Side-chain replacements in a minibinder against TrbH

The binder covers a surface made mostly of β-strands, with hydrophobic side chains set among polar ones, on the conjugal transfer protein TrbH from Campylobacterales. It is 78 residues long and meets this surface with two helices, a short strand and nearby loops. All structures and binding outcomes here are computed rather than measured.

Target sequence: MRLLFFTILTFIFIGCTPKAGPNYFHSINNVPKDIRITNLNIIADDIVNFISSRKTPNDTIIYLYTQDKDKSFFDYLSNKFRQKGYAITENQDKKNLTFLSYIIQKENNLLLVTYNFNESKINRIYIVENNKIISSGPISTFNLD

Starting binder sequence: SHPEYKKLLKRMEKLFKDHPELQEHFELFKAYLKEVADFVGDPDKAARMVAIFFADYESNVLAGNPPKINYISEAELQ

Co-folded model of the target and the binder:
Amino acid sequence: MRLLFFTILTFIFIGCTPKAGPNYFHSINNVPKDIRITNLNIIADDIVNFISSRKTPNDTIIYLYTQDKDKSFFDYLSNKFRQKGYAITENQDKKNLTFLSYIIQKENNLLLVTYNFNESKINRIYIVENNKIISSGPISTFNLD
Amino acid sequence: SHPEYKKLLKRMEKLFKDHPELQEHFELFKAYLKEVADFVGDPDKAARMVAIFFADYESNVLAGNPPKINYISEAELQ
């Protein structure tokens, strides 16, 4: 029983669940609502290009989930994946899921985007000018293979 | 001067002094910080952003689970 509980807790932390937990995979767009960046699609395109270079649509069900009230970026990203032939689910209990989450945050004229791809984490910085992304910056990754 | 840039470098130095087996990661973080600083045009702004990534990395190292780092320049991503 205790060994089984340890295994279940380890799987939950690794597998990321929308329920409460330290490694909860939950996408967040933290850009303030009154700041309307008109071309956030550039970030969505970067994410889709990254995933499509590594995962074939026919073999891939993407887990993607948000509690954001403004779902415009989430819906755009989801539709972009579906147009490329990927299945999208908010049900973490399916088997063989590709777990994806993003965090978008703004500091001054910079956007910091972090997205998780299973155990990998990808970070990218963008410059915003006049409410538009004008430059896409360097990338850092953790656990990417 | 660049006080945030120097502060971040000192923070990195401290972690990697305590974890000499991770010296390759220190070189990668320094290279990444330099490229972000050149991209942003402001070393202190760059340091504030990179410090967020470094805090996450540092937390994993202190938990005994150091991540594997890759630095990928803008050109390599294509």
């Amino acid at each position: 029983m205790r060994l089984l509980f340890f295994t279940i807790l380890t799987f939950i932390f690794i597998g990321c669940t929308p329920k409460a937990g330290p490694n909860y995979f939950h996408s967040i767009n933290n850009v303030p609502k009154d700041i309307r960046i008109t071309n956030l699609n550039i970030i969505a395109d970067d994410i889709v290009n990254f995933i499509s270079s590594r995962k074939t649509p026919n073999d891939t069900i993407i887990y993607l989930y948000t509690q954001d009230k403004d779902k415009s970026f989430f819906d755009y990203l989801s539709n972009k994946f579906r147009q490329k032939g990927y299945a999208i689910t908010e049900n973490q209990d399916k088997k063989n899921l590709t777990f994806l989450s993003y965090i978008i945050q703004k500091e001054n004229n910079l956007l910091l985007v972090t997205y998780n791809f299973n155990e990998s984490k990808i970070n990218r910085i963008y410059i915003v000018e006049n409410n538009k992304i004008i430059s896409s910056g360097p990338i850092s990754t953790f656990n990417l293979d | 001067s660049h006080p945030e840039y120097k502060k971040l470098l000192k923070r990195m130095e401290k972690l990697f002094k305590d974890h000499p087996e991770l010296q390759e990661h220190f070189e990668l973080f320094k290279a990444y910080l330099k490229e972000v600083a050149d991209f942003v045009g402001d070393p202190d702004k760059a340091a504030r952003m990179v410090a967020i990534f470094f805090a996450d990395y540092e937390s994993n190292v202190l938990a005994g689970n150091p991540p594997k780092i890759n630095y990928i320049s803008e050109a390599e991503l294509q």

Each candidate makes replacements in the running best, initially the starting binder, and is compared with it.

1. Should Y32N be considered a gain-of-binding variant? No, the predicted effect is neutral. Binder Tyr32, in helix 2, rests against target Pro138 and Ser140, whereas asparagine only grazes Ser140. The ring seems dispensable, but the running best stays as it is.

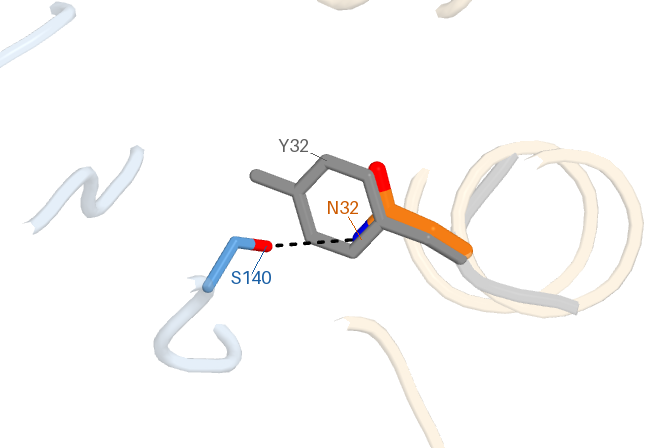
Y32N beside target Ser140, with the old side chain gray, the new one orange and the target's residues blue. Dashes in these pictures mark polar contacts in a single prediction; only those that persist from model to model count as bonds in the text.

2. Is there any binding benefit from Y32K + E35Y? None; the pair is a large predicted liability and is dropped. In helix 2, Lys32 leaves target Pro138 and hydrogen-bonds to target Asn123 and Ser140, while Tyr35 touches Pro138 as glutamate does. Partly burying lysine's charge may be costly, but neither replacement is tested alone.

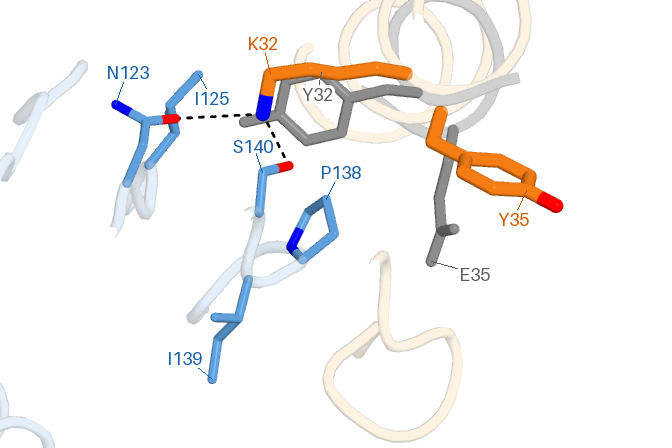
Y32K + E35Y near target Asn123, Pro138 and Ser140.

3. V40M would impair recognition of the target: true? True, modelled recognition suffers, so Val40 stays. Both side chains reach target Leu110 from helix 2, though binder Phe39 loses contact with target Tyr126. The longer methionine may fit this spot less well than compact valine.

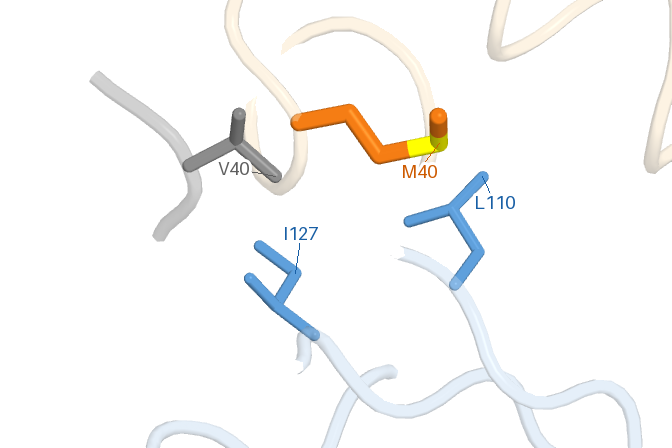
V40M with target Leu110 and Ile127.

4. Is binding increased, decreased or unchanged by F39R + L77P? Decreased, by prediction, and neither is kept. Phe39 in helix 2 nestles among target residues 125–127 and 135–138; arginine offers only a hydrogen bond to the target's Ser136 backbone. In a binder loop, Pro77 gives up leucine's contact with target Ile139. Either loss of nonpolar contact could be responsible.

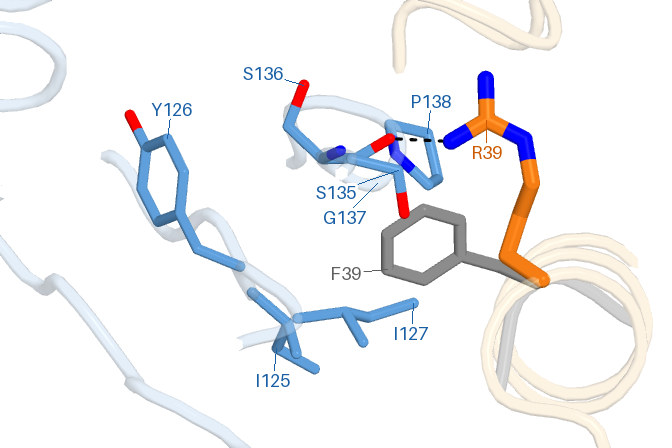
F39R amid target Ile125, Ile127, Ser136 and Pro138.

5. Does binding survive Y32Q + D56Q intact? Yes, it is predicted to, and the running best stands. Binder Gln32 trades ring packing for a hydrogen bond to target Ser140. In helix 3, Gln56 still touches target Lys121 but lacks aspartate's salt bridge to it and its contact with target Phe142. The charge pair appears inessential.

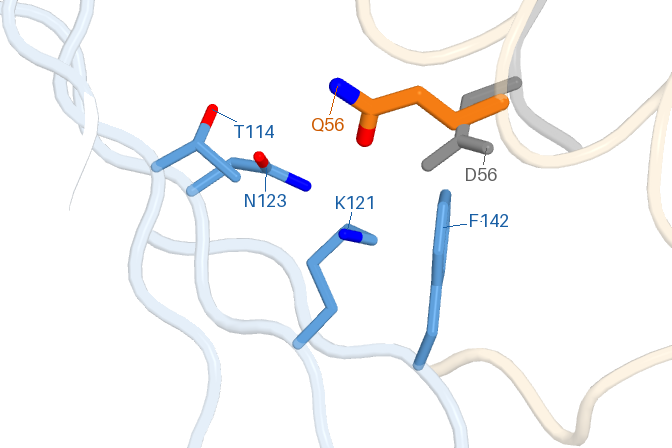
D56Q near target Lys121 and Phe142.

6. Does binding rise after N70S? No, computed binding stays flat, and Asn70 remains. In the binder's strand, serine keeps the backbone-to-backbone hydrogen bond with target Thr141. Such pairing needs no particular side chain, which probably explains the tolerance.

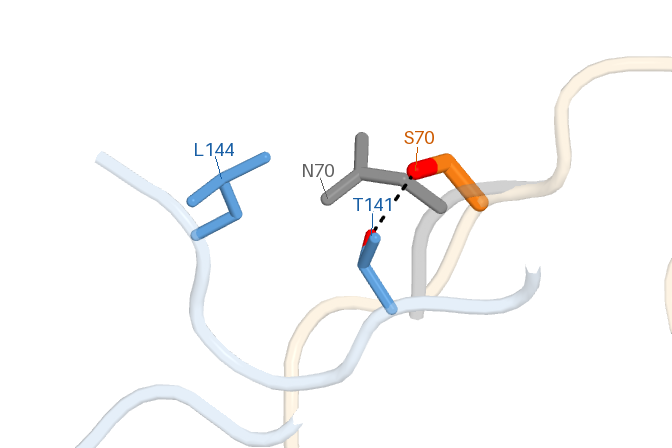
N70S beside target Thr141 and Leu144.

7. Should V36W + Y57L count as a gain-of-binding variant? No, it is predicted to lose binding and is set aside. Trp36 in helix 2 keeps valine's contacts with target Ile125 and Pro138, adding Asn123, Ser140 and a hydrogen bond to the Pro138 backbone. Leu57 in helix 3 still meets target Phe142. Tryptophan may crowd the interface despite its extra contacts, or the tyrosine ring may be missed.

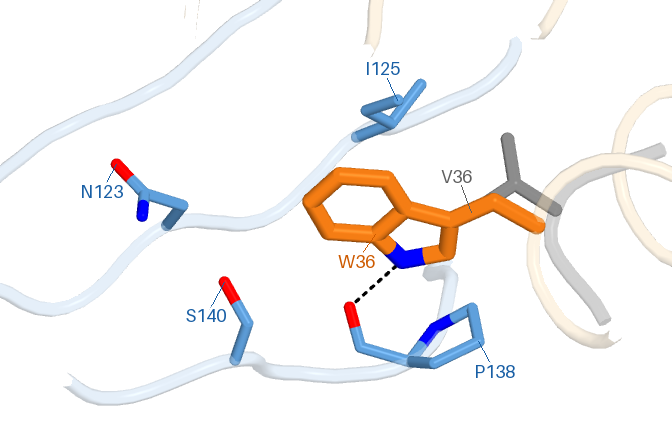
V36W with target Asn123, Ile125, Pro138 and Ser140.

8. Does M49L bring any binding benefit? No predicted benefit and no harm, so Met49 stays. From helix 3, leucine retains target Glu107, Leu110 and Ile125 as partners but misses Leu112. It seems to cover enough of this largely hydrophobic patch.

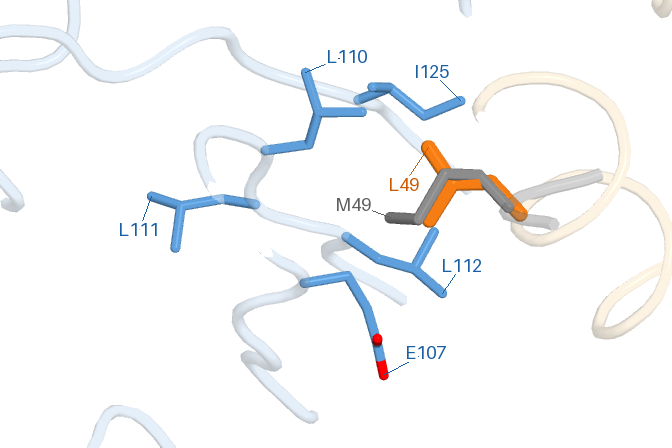
M49L among target Glu107, Leu110, Leu112 and Ile125.

9. F53S would impair recognition of the target: true? Not true; predicted recognition improves, and this candidate becomes the running best. Phe53 in helix 3 presses against target Leu112 and Asn123, while serine merely brushes target Asn123 and Phe142. Binder Tyr71 also gains contact with target Ser140. The ring may be too bulky here, so that removing it lets the binder settle.

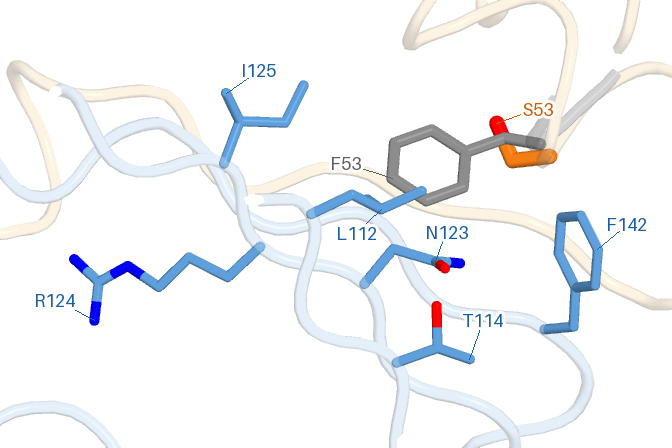
F53S near target Leu112, Asn123 and Phe142.

10. Does K68G + L77K leave binding increased, decreased or unchanged? Decreased in the model, so both loop replacements are dropped. Binder Gly68 preserves the backbone hydrogen bonds to target Asn143, but Lys77 loses leucine's hold on target Ile139. That lost hydrophobic contact is a plausible cause, as is glycine's flexibility.

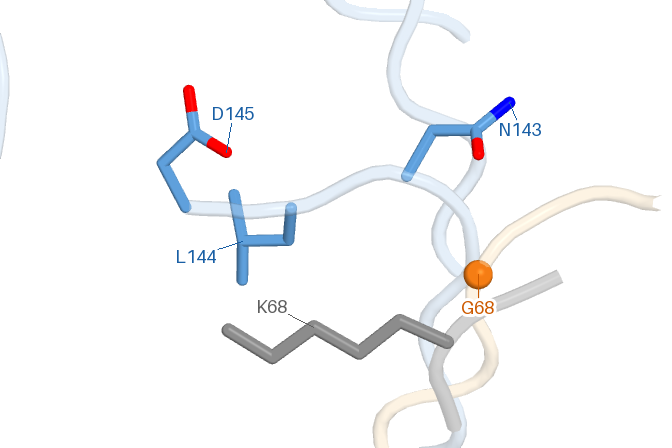
K68G beside target Asn143, Leu144 and Asp145.

11. Does binding come through E74L intact? Yes, and it is predicted to improve, so Leu74 joins Ser53 in the running best. Glutamate in this binder loop hardly reaches target residues 136–138, whereas leucine lies against Gly137 and Pro138. A nonpolar side chain likely suits that uncharged surface better than a carboxylate.

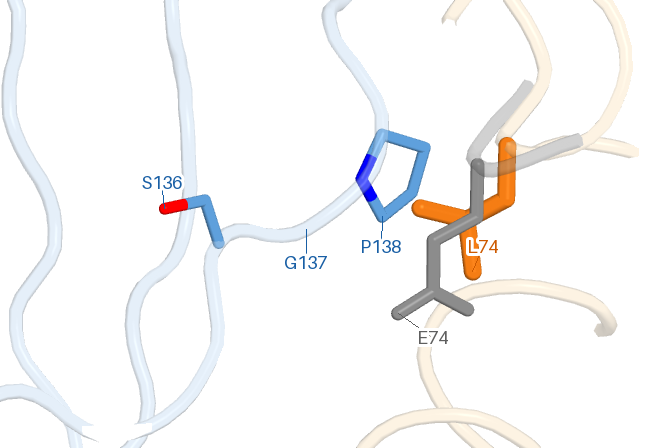
E74L with target Ser136, Gly137 and Pro138.

12. Does binding go up after F39Q + I52F? No, predicted binding falls, and neither is carried forward. Binder Gln39 hydrogen-bonds to target Ser135 and the Ile125 backbone, but of the ring's broad packing only the contact with target Ile127 remains. Phe52 in helix 3 meets target Leu112 just as isoleucine does. Position 39 is the likelier cause, though it is not isolated.

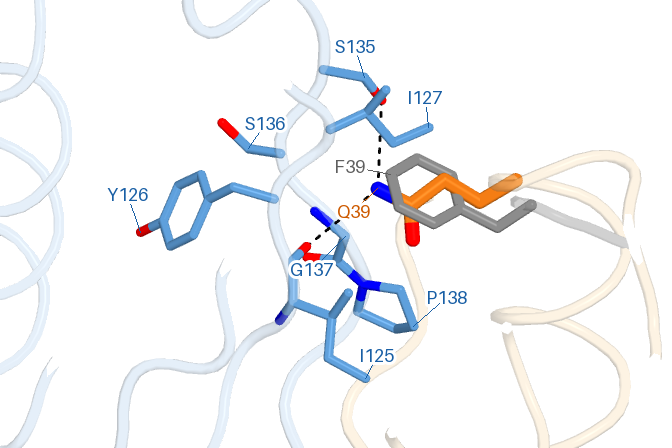
F39Q amid target Ile125, Ile127 and Ser135.

13. Is F29L + F39Y a gain-of-binding variant? No, it is computed to be neutral, leaving the running best in place. Binder Tyr39 keeps the aromatic packing and adds hydrogen bonds to target Ser135 and Gly137, while Leu29, also in helix 2, loses touch with target Phe142. Both may be harmless, or their effects may cancel.

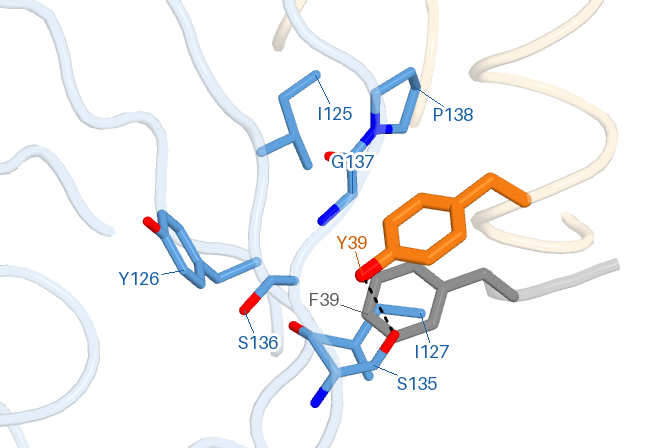
F39Y among target Ile125, Ile127, Ser135 and Gly137.

14. Any binding benefit from N70K? Neither benefit nor harm is predicted, and lysine is not adopted. The binder's strand stays paired with target Thr141, and a new hydrogen bond to the backbone of target Leu144 apparently adds little.

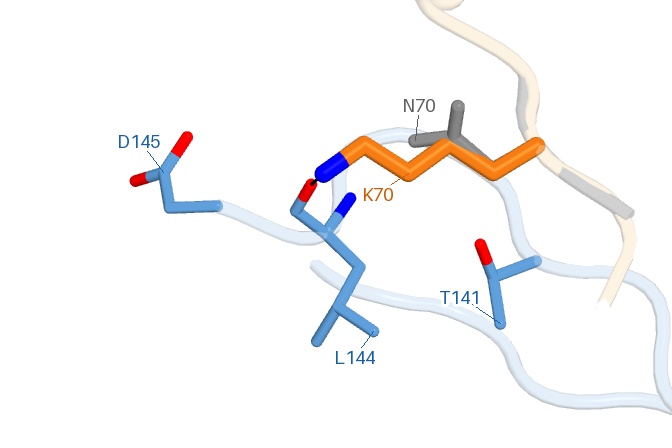
N70K near target Thr141, Leu144 and Asp145.

15. S53I + I69F would impair recognition of the target: true? Not true; recognition is expected to improve, and both enter the running best. Binder Ile53 sits against target Leu112, Asn123 and Phe142, where serine makes little contact. In the binder's strand, Phe69 keeps isoleucine's contact with target Phe142 and adds Ser140. Ile53 may fill space without a ring's bulk, but the credit cannot be divided.

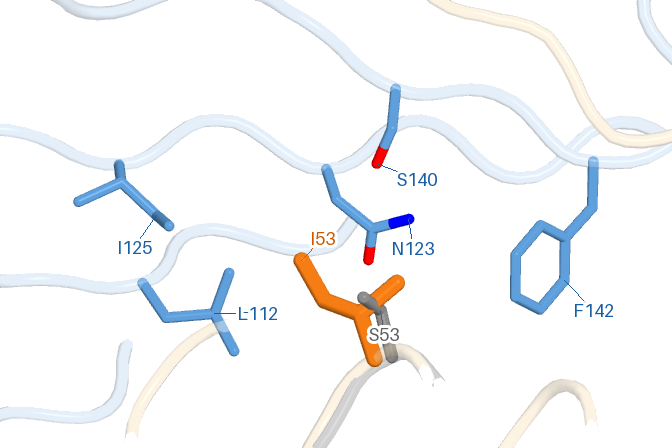
S53I with target Leu112, Asn123 and Phe142.

16. Is binding increased, decreased or unchanged with L77F? Unchanged in the prediction, so Leu77 stays. Phenylalanine preserves the loop's contact with target Ile139 and also reaches target Arg124. Covering Ile139 may be all this position needs to do.

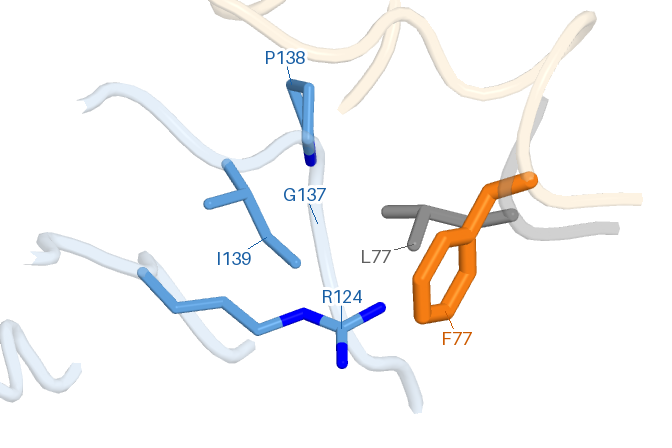
L77F beside target Arg124 and Ile139.

17. Does binding survive N70D intact? Yes, modelled binding holds level, and the running best keeps Asn70. Aspartate makes the same backbone hydrogen bond to target Thr141, again suggesting that the main chain does the work here.

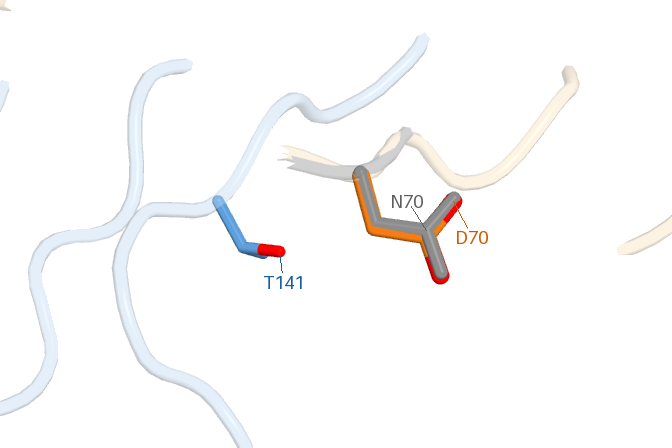
N70D next to target Thr141.

18. Does binding rise with E35R? No, it is predicted to stay flat, and Glu35 remains. Glutamate in helix 2 leans on target Pro138, which arginine only skims. Neither that contact nor the sign of the charge seems to matter much.

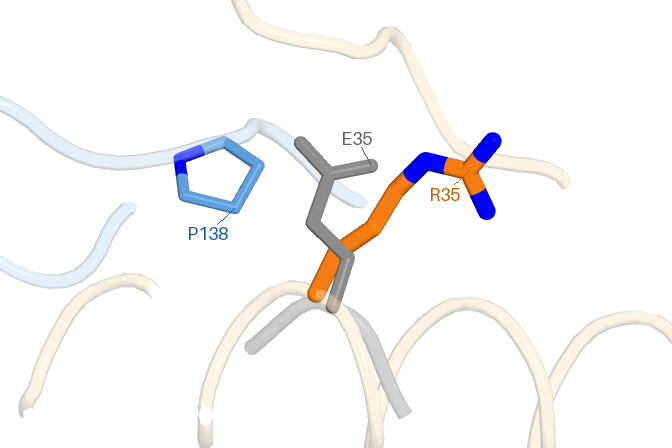
E35R next to target Pro138.

The best design overall is candidate 15, which differs from the start by F53I + I69F + E74L. It is predicted to bind far better than the starting binder, and its interface is modelled with confidence.

Final binder sequence: SHPEYKKLLKRMEKLFKDHPELQEHFELFKAYLKEVADFVGDPDKAARMVAIIFADYESNVLAGNPPKFNYISLAELQ

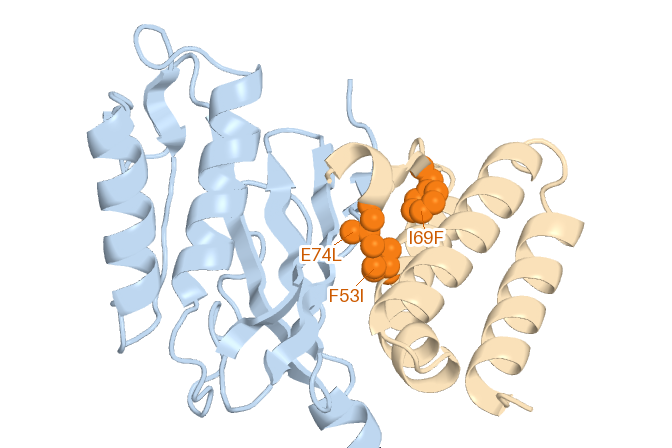
The whole final complex, with the target pale blue, the binder pale orange and side chains that differ from the start as orange spheres.

Against this target, the predictions favor well-sized hydrophobic side chains alongside a paired strand. Binder position 39 appears to need an aromatic ring, phenylalanine or tyrosine, against target Ile125, Ile127 and residues 135–138. Binder Val36, Val40, Met49 and Ile52 cover the patch formed by target Leu110, Leu112 and Ile125. Binder Ile53 and Phe69 are favored together around target Phe142, as are Leu74 on target Gly137 and Pro138, and leucine or phenylalanine at 77 on target Ile139. The backbones of binder residues 68, 70 and 72 pair with target Asn143, Thr141 and Ile139, and position 70 accepts varied polar or charged side chains.

The predictions disfavor methionine at binder position 40 and phenylalanine at 53. With less certainty, since these come in pairs, they also argue against arginine or glutamine at 39, proline or lysine at 77, V36W + Y57L and especially Y32K + E35Y. Extra hydrogen bonds bring no reliable predicted gain; the models tend to reward nonpolar contact that fits the available space.